# Nanobody variants against a DNA ligase BRCT domain

The target is the BRCT domain of DNA ligase from *Desulfovibrio desulfuricans*.

Target sequence: LASGPLAGKNILFTGTLSMPRSEAEKLAETAGATPLGGVSKKLDYLVAGEKAGSKLEKAQALGVTVLTEEEFMTMLREAKAASE

Starting nanobody, numbered sequentially: EVQVVESGGGLVQPGGSLRLSCAASGFTRPASDYNMGWYRQAPGNQHERVAIILSDGTTMYPDSVKGRFTISRDNAKNTGYLQMNSLKSEDTAVYYCATYVADESGELYEYWGQGTQVTVSS

Predicted structure:
């Protein structure tokens, strides 16, 4: 059972990350999040890497919470601490 | 299609060195736009990140290899390298190269090689 700030949340990665998308998605899933395929009002977090493009603009227009990669990593650390 | 092929693995004694190569082809964007990374997996373990080089040249290493491994790239040859020094038995693994980038919409793409075996044993 996952806990912490990502548990039960819908998430999408966009823009160039420091890691491959598949690694980022696995980390999110381990923390209880569900990666989605696109930007919509169902999205809880958009994680924006470099050059996040039109997906970032769409998320901002919908009022979706936008995180940097570093903010996402901080939430992962909080999720790990909560499960210990 | 972007293709990635690793080479340079082999058997080496503890304390030895190896240089891995990551040959990439088929880039649809300038090679300098891509990030590149090396990952490894030993039997029974998850993939472990060992070196990243970002498109701006920034490099990152976990503590387990910092000071011993060096990632570099030659964009003119579409080739990345991992210099591994002071090898230890715990470095034994299959090493995978990955390259990755986002397009103009922010959509992410990643490409992985088949892996090259590194074995550190006396």
């Amino acid at each position: 059972l996952a806990s912490g700030p990502l548990a039960g949340k819908n998430i999408l990665f966009t823009g160039t990350l420091s890691m491959p998308r598949s690694e980022a998605e696995k980390l999110a899933e381990t923390a209880g999040a569900t990666p989605l395929g696109g930007v919509s009002k169902k999205l809880d977090y958009l994680v924006a890497g470099e050059k996040a493009g039109s997906k970032l603009e769409k998320a901002q227009a919908l009022g979706v919470t936008v995180l940097t990669e570093e903010e996402f990593m901080t939430m992962l650390r909080e999720a790990k601490a909560a499960s210990e | 299609e972007v293709q990635v092929v690793e080479s340079g693995g082999g058997l080496v004694q503890p304390g030895g060195s190896l240089r891995l190569s990551c040959a990439a082809s088929g880039f649809t964007r300038p090679a300098s736009d891509y990030n590149m990374g090396w990952y490894r997996q030993a039997p029974g373990n998850q993939h472990e990140r060992v070196a990243i080089i970002l498109s701006d040249g920034t490099t990152m290493y976990p503590d387990s290899v910092k000071g011993r491994f060096t990632i570099s790239r030659d964009n003119a040859k579409n080739t990345g390298y991992l210099q591994m020094n002071s090898l230890k038995s715990e470095d034994t693994a299959v090493y995978y190269c990955a390259t990755y980038v986002a397009d103009e919409s922010g959509e992410l793409y990643e490409y992985w090689g088949q892996g090259t075996q590194v074995t550190v044993s006396s």

All structures and outcomes here are computed, and none is measured.

## CDR3 along the target's T14–S22 stretch

Problem: What does G106Y do in the binder's CDR3 loop?

Solution: It is strongly disfavored by the calculation, so glycine stays. The backbone of G106 hydrogen-bonds to target T14 and G15, whereas the tyrosine variant cannot be placed reliably. Such a close approach probably leaves no room for a ring.

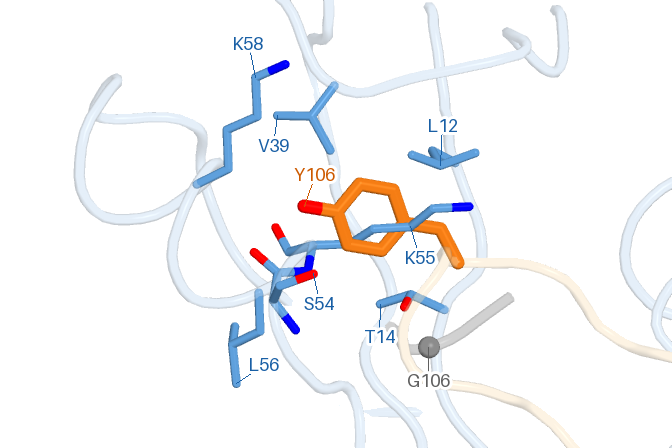
G106Y overlaid on the earlier pose, with the old residue in gray, the new in orange, and target residues including T14, S54 and K55 in blue. Each close-up shows one of several predicted models, with close polar atoms joined by dashes; the text follows the consensus of the predictions, so the two can differ.

Problem: How does L108R, further along CDR3, fare?

Solution: It gives a much poorer predicted binder and is dropped. L108 rests against target F13, G15, L17 and R21. No dependable pose emerges with arginine, perhaps because it brings positive charge into a partly nonpolar site beside target R21.

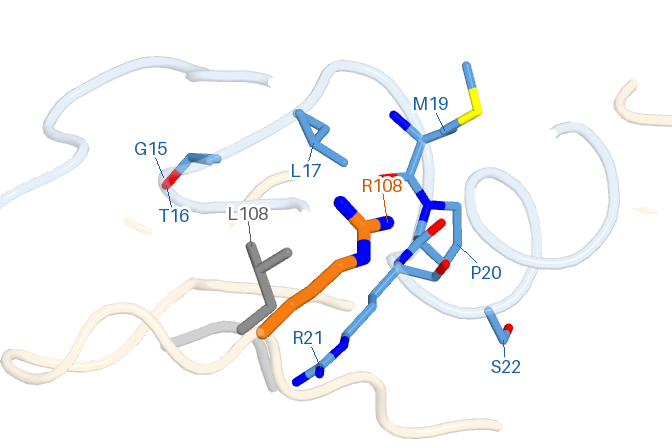
L108R overlaid on the earlier pose, near target G15, L17 and R21.

Problem: What follows from shortening a CDR3 acid with E110D?

Solution: This mutation is predicted to be beneficial and joins the best design so far. Both acids touch target P20 and hydrogen-bond to S22 and the backbone of R21 and S22, but aspartate leans on R21 instead of S22. The shorter side chain may hold its charge more snugly at the start of this target helix.

Elsewhere, binder L108 gains a backbone hydrogen bond to target R21 and leaves F13. Binder Y39 and R49 lose their polar links to target E23, and binder R29 nears the like-charged target K51.

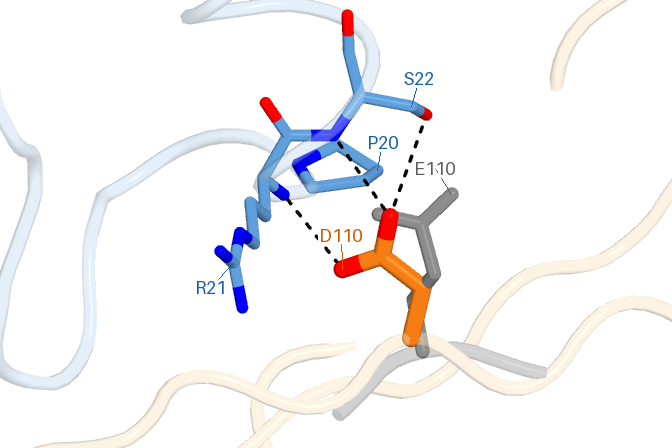
E110D with target P20, R21 and S22.

Problem: With D110 in place, what is the effect of G106D?

Solution: It comes out far behind in the prediction and is discarded. Glycine's backbone bonds to the target give way to an uncertain pose, suggesting that even a modest side chain is hard to fit here.

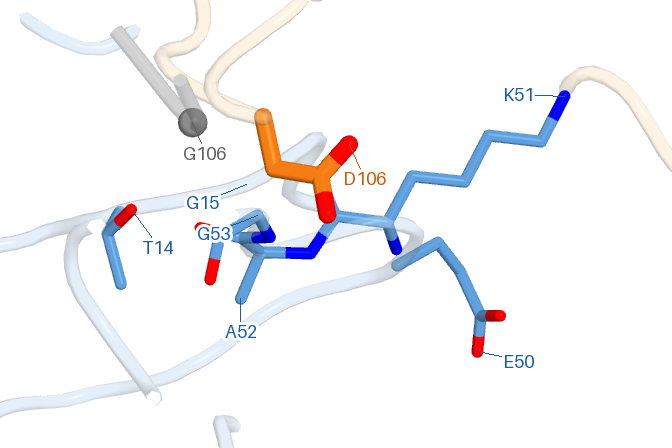
G106D overlaid on the earlier pose, near target T14, G15 and K51.

Problem: How does the larger ring of Y100W fare in CDR3?

Solution: It is expected to enhance affinity and is carried forward with D110. Both rings lie against target S18, M19 and P20. Tyrosine hydrogen-bonds to the backbone of S18, while tryptophan reaches that of L17 and M19, so its ring NH may be better placed for this target loop.

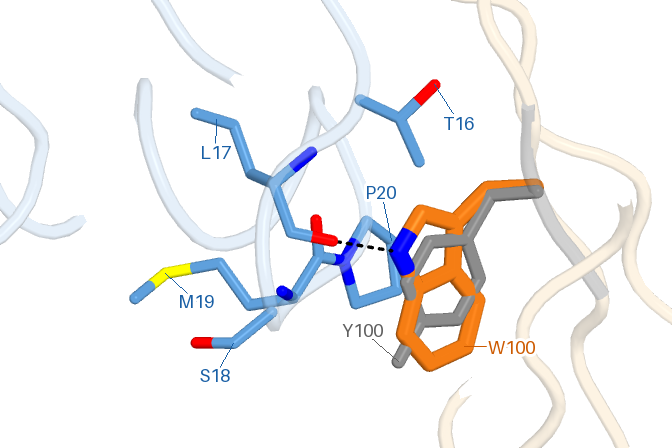
Y100W beside the target loop from T16 to P20.

## The middle of CDR3

Problem: What happens when D103S removes a charge from CDR3?

Solution: The calculation disfavors it, and D103 stays. Either residue only grazes target K51. A hydrogen bond between binder framework H47 and target E23 disappears, but the local contacts do not explain the result.

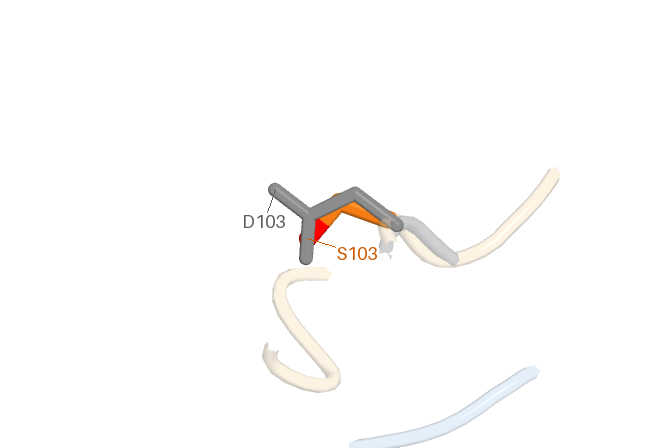
D103S, with no target residue near enough to draw.

Problem: What does the neighboring mutation A102T do?

Solution: It is predicted to be strongly deleterious, so alanine remains. A102 nestles against target G15 and T16, with a backbone hydrogen bond to T16. Threonine hydrogen-bonds to T16 but no longer packs against it, and binder N35 and S105 lose their bonds to target L17 and K55, respectively. The branched side chain may nudge the binder out of position.

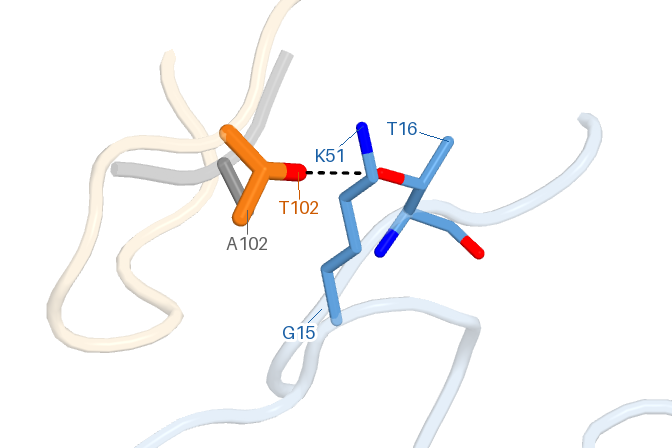
A102T with target G15, T16 and K51.

Problem: How does D103Q, which introduces a longer, neutral side chain, compare?

Solution: It falls behind the best design so far in the prediction. Glutamine, like aspartate, scarcely reaches target K51. Binder S105 and E107 lose contacts with target K55, and binder H47 loses its bond to target E23, so the retained aspartate may act indirectly.

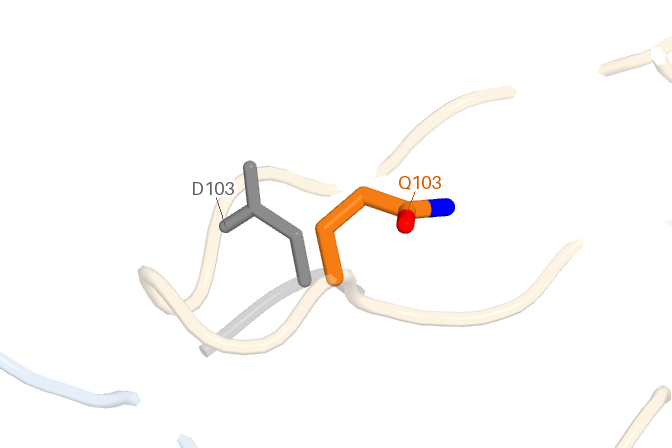
D103Q, with no target residue within drawing range.

Problem: What comes of adding a charge with S105D?

Solution: This step is predicted to be neutral, and serine is kept. Either residue bonds to target S54 and K55 backbone to backbone, which probably explains the tolerance, although binder E107 stops packing against K55.

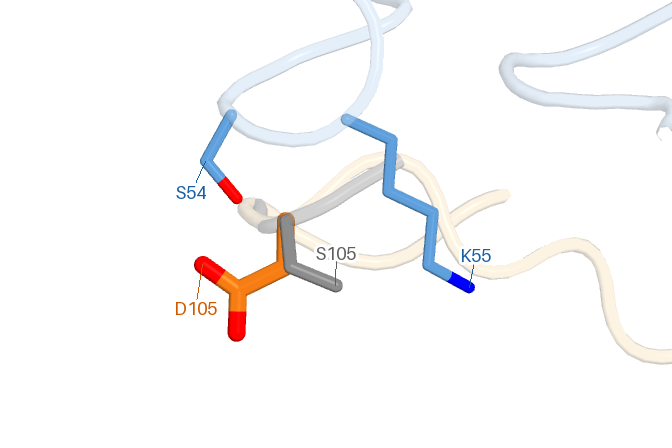
S105D with target S54 and K55.

Problem: How does an acid fare in L108D?

Solution: It is expected to reduce affinity sharply and is set aside. Leucine now contacts target L17 and R21, while the aspartate variant has no trustworthy pose. With both charges disfavored, this position seems to need nonpolar packing.

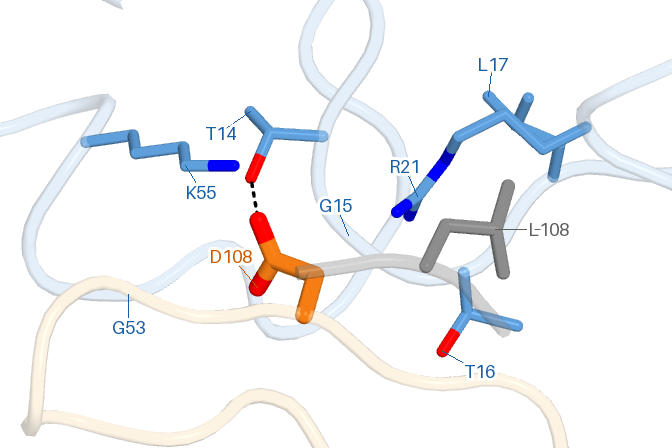
L108D near target G15, L17 and R21.

Problem: What happens when S105A removes a hydroxyl?

Solution: The prediction is essentially unchanged, and serine again stays. Alanine preserves the backbone bonds to target S54 and K55, though binder H47 loses its bond to target E23. The side chain appears to matter little.

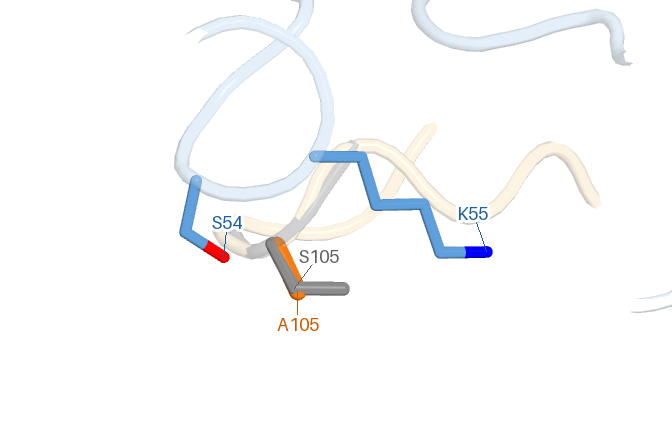
S105A with target S54 and K55.

Problem: What does G106Y do now that W100 and D110 are present?

Solution: The variant is again a far poorer predicted binder and is not kept. Glycine still bonds to the backbone of target G15, and tyrosine again yields no reliable placement. The other mutations apparently open no extra space.

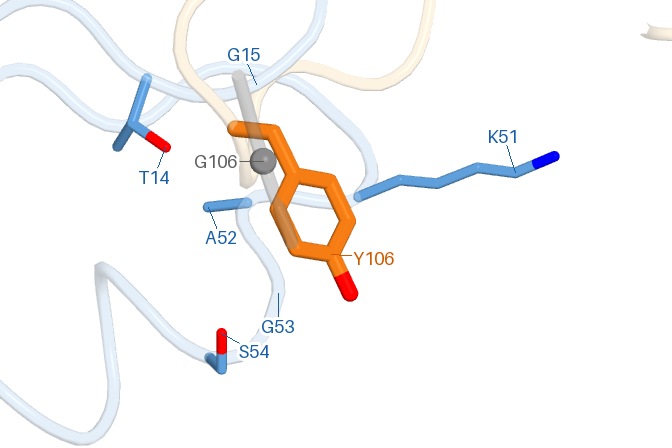
G106Y overlaid on the earlier pose, near target T14, G15 and G53.

Problem: How does an amide fare in A102N?

Solution: The calculation heavily disfavors it, leaving alanine in place. Asparagine keeps the packing against target G15 and T16 and hydrogen-bonds to T16 and the K51 backbone. Yet, as with threonine, binder N35 loses its bond to target L17. New polar contacts seem not to repay the added bulk.

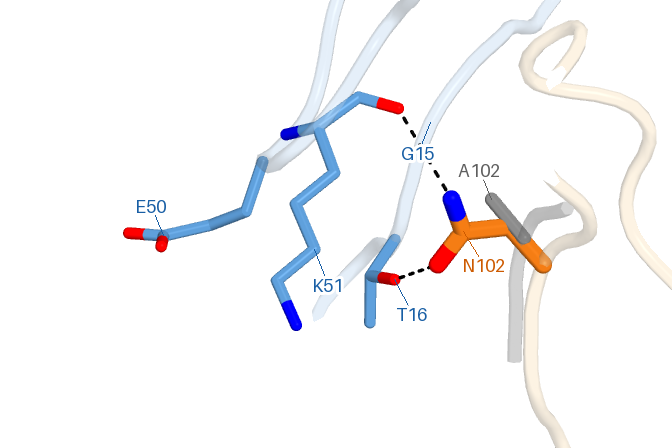
A102N with target G15, T16, E50 and K51.

## Around target P20 and R21

Problem: What is the effect of E107V in CDR3?

Solution: It is predicted to be deleterious, so glutamate is retained. E107 forms salt bridges with target R21 and K55, both of which the short, uncharged valine hardly reaches. Losing these pairings is the likely cost, and binder S105 also loses its bond to K55.

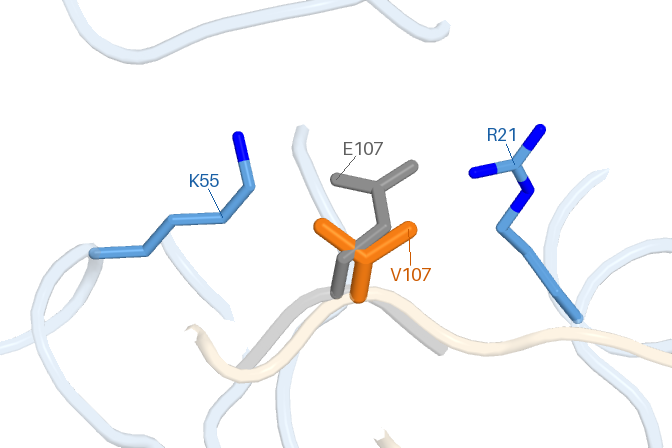
E107V with target R21 and K55.

Problem: How does a different aromatic ring fare in W100F?

Solution: It comes out behind in the prediction, and tryptophan stays. Phenylalanine still covers target S18, M19 and P20, but its ring cannot hydrogen-bond to the backbone of L17 and M19. This suggests that tryptophan contributes more than packing.

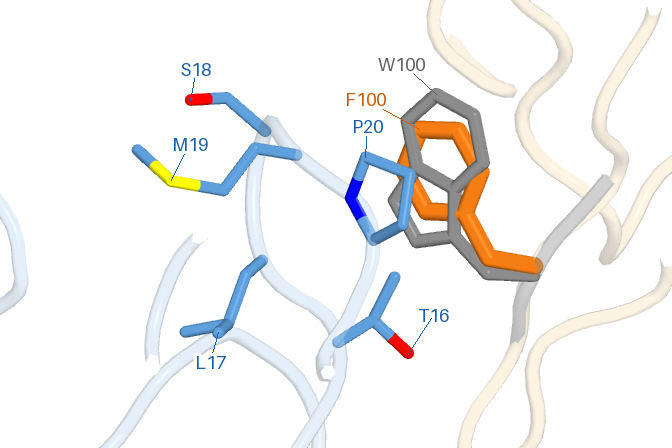
W100F beside target L17, S18, M19 and P20.

Problem: What happens when D110N swaps an acid for its amide?

Solution: A large drop in affinity is expected, so aspartate remains. Asparagine keeps the hydrogen bonds to target R21 and S22 and the contact with P20, losing only the packing against R21. Charge is the probable difference, since exposed backbone NH groups at the start of a helix suit a carboxylate, as does a neighboring arginine.

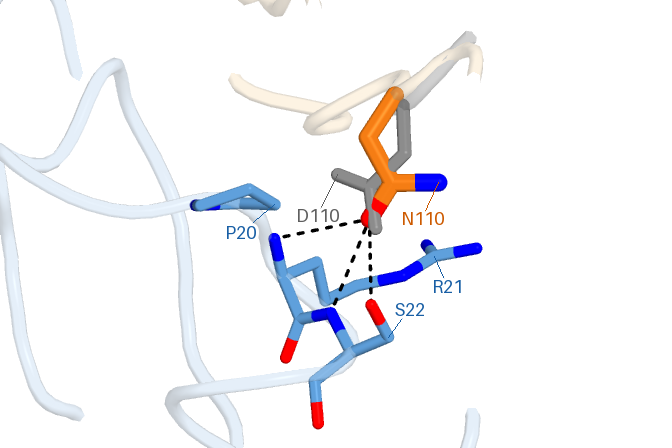
D110N with target P20, R21 and S22.

## The whole interface

The best design overall carries E110D and Y100W. It is a far better predicted binder than the start, and its interface is modelled with moderate confidence.

Final sequence: EVQVVESGGGLVQPGGSLRLSCAASGFTRPASDYNMGWYRQAPGNQHERVAIILSDGTTMYPDSVKGRFTISRDNAKNTGYLQMNSLKSEDTAVYYCATWVADESGELYDYWGQGTQVTVSS

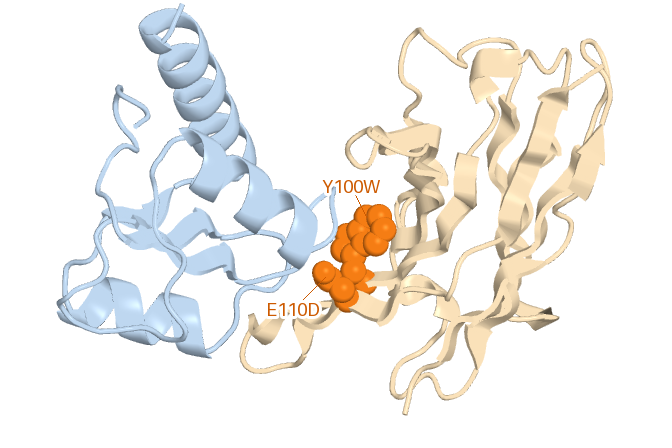
The final complex, with the target in pale blue, the binder in pale orange, and the side chains from Y100W and E110D as orange spheres.

The predictions favor a binder that grips this target mainly through CDR3. At binder position 100 they prefer tryptophan, which both covers the target's L17–P20 loop and hydrogen-bonds to its backbone. They favor an acid at 110, preferably aspartate, against the helix beginning at target R21, and glutamate at 107 to pair with target R21 and K55.

Where the binder lies close to the target's T14–L17 stretch, the predictions favor small or nonpolar residues: alanine at 102, glycine at 106 and leucine at 108. Binder position 105 tolerates serine, alanine or aspartate, while aspartate is preferred at 103 despite little direct contact. The changes most strongly disfavored are added bulk at 102 or 106, either charge at 108, and loss of the charge at 110.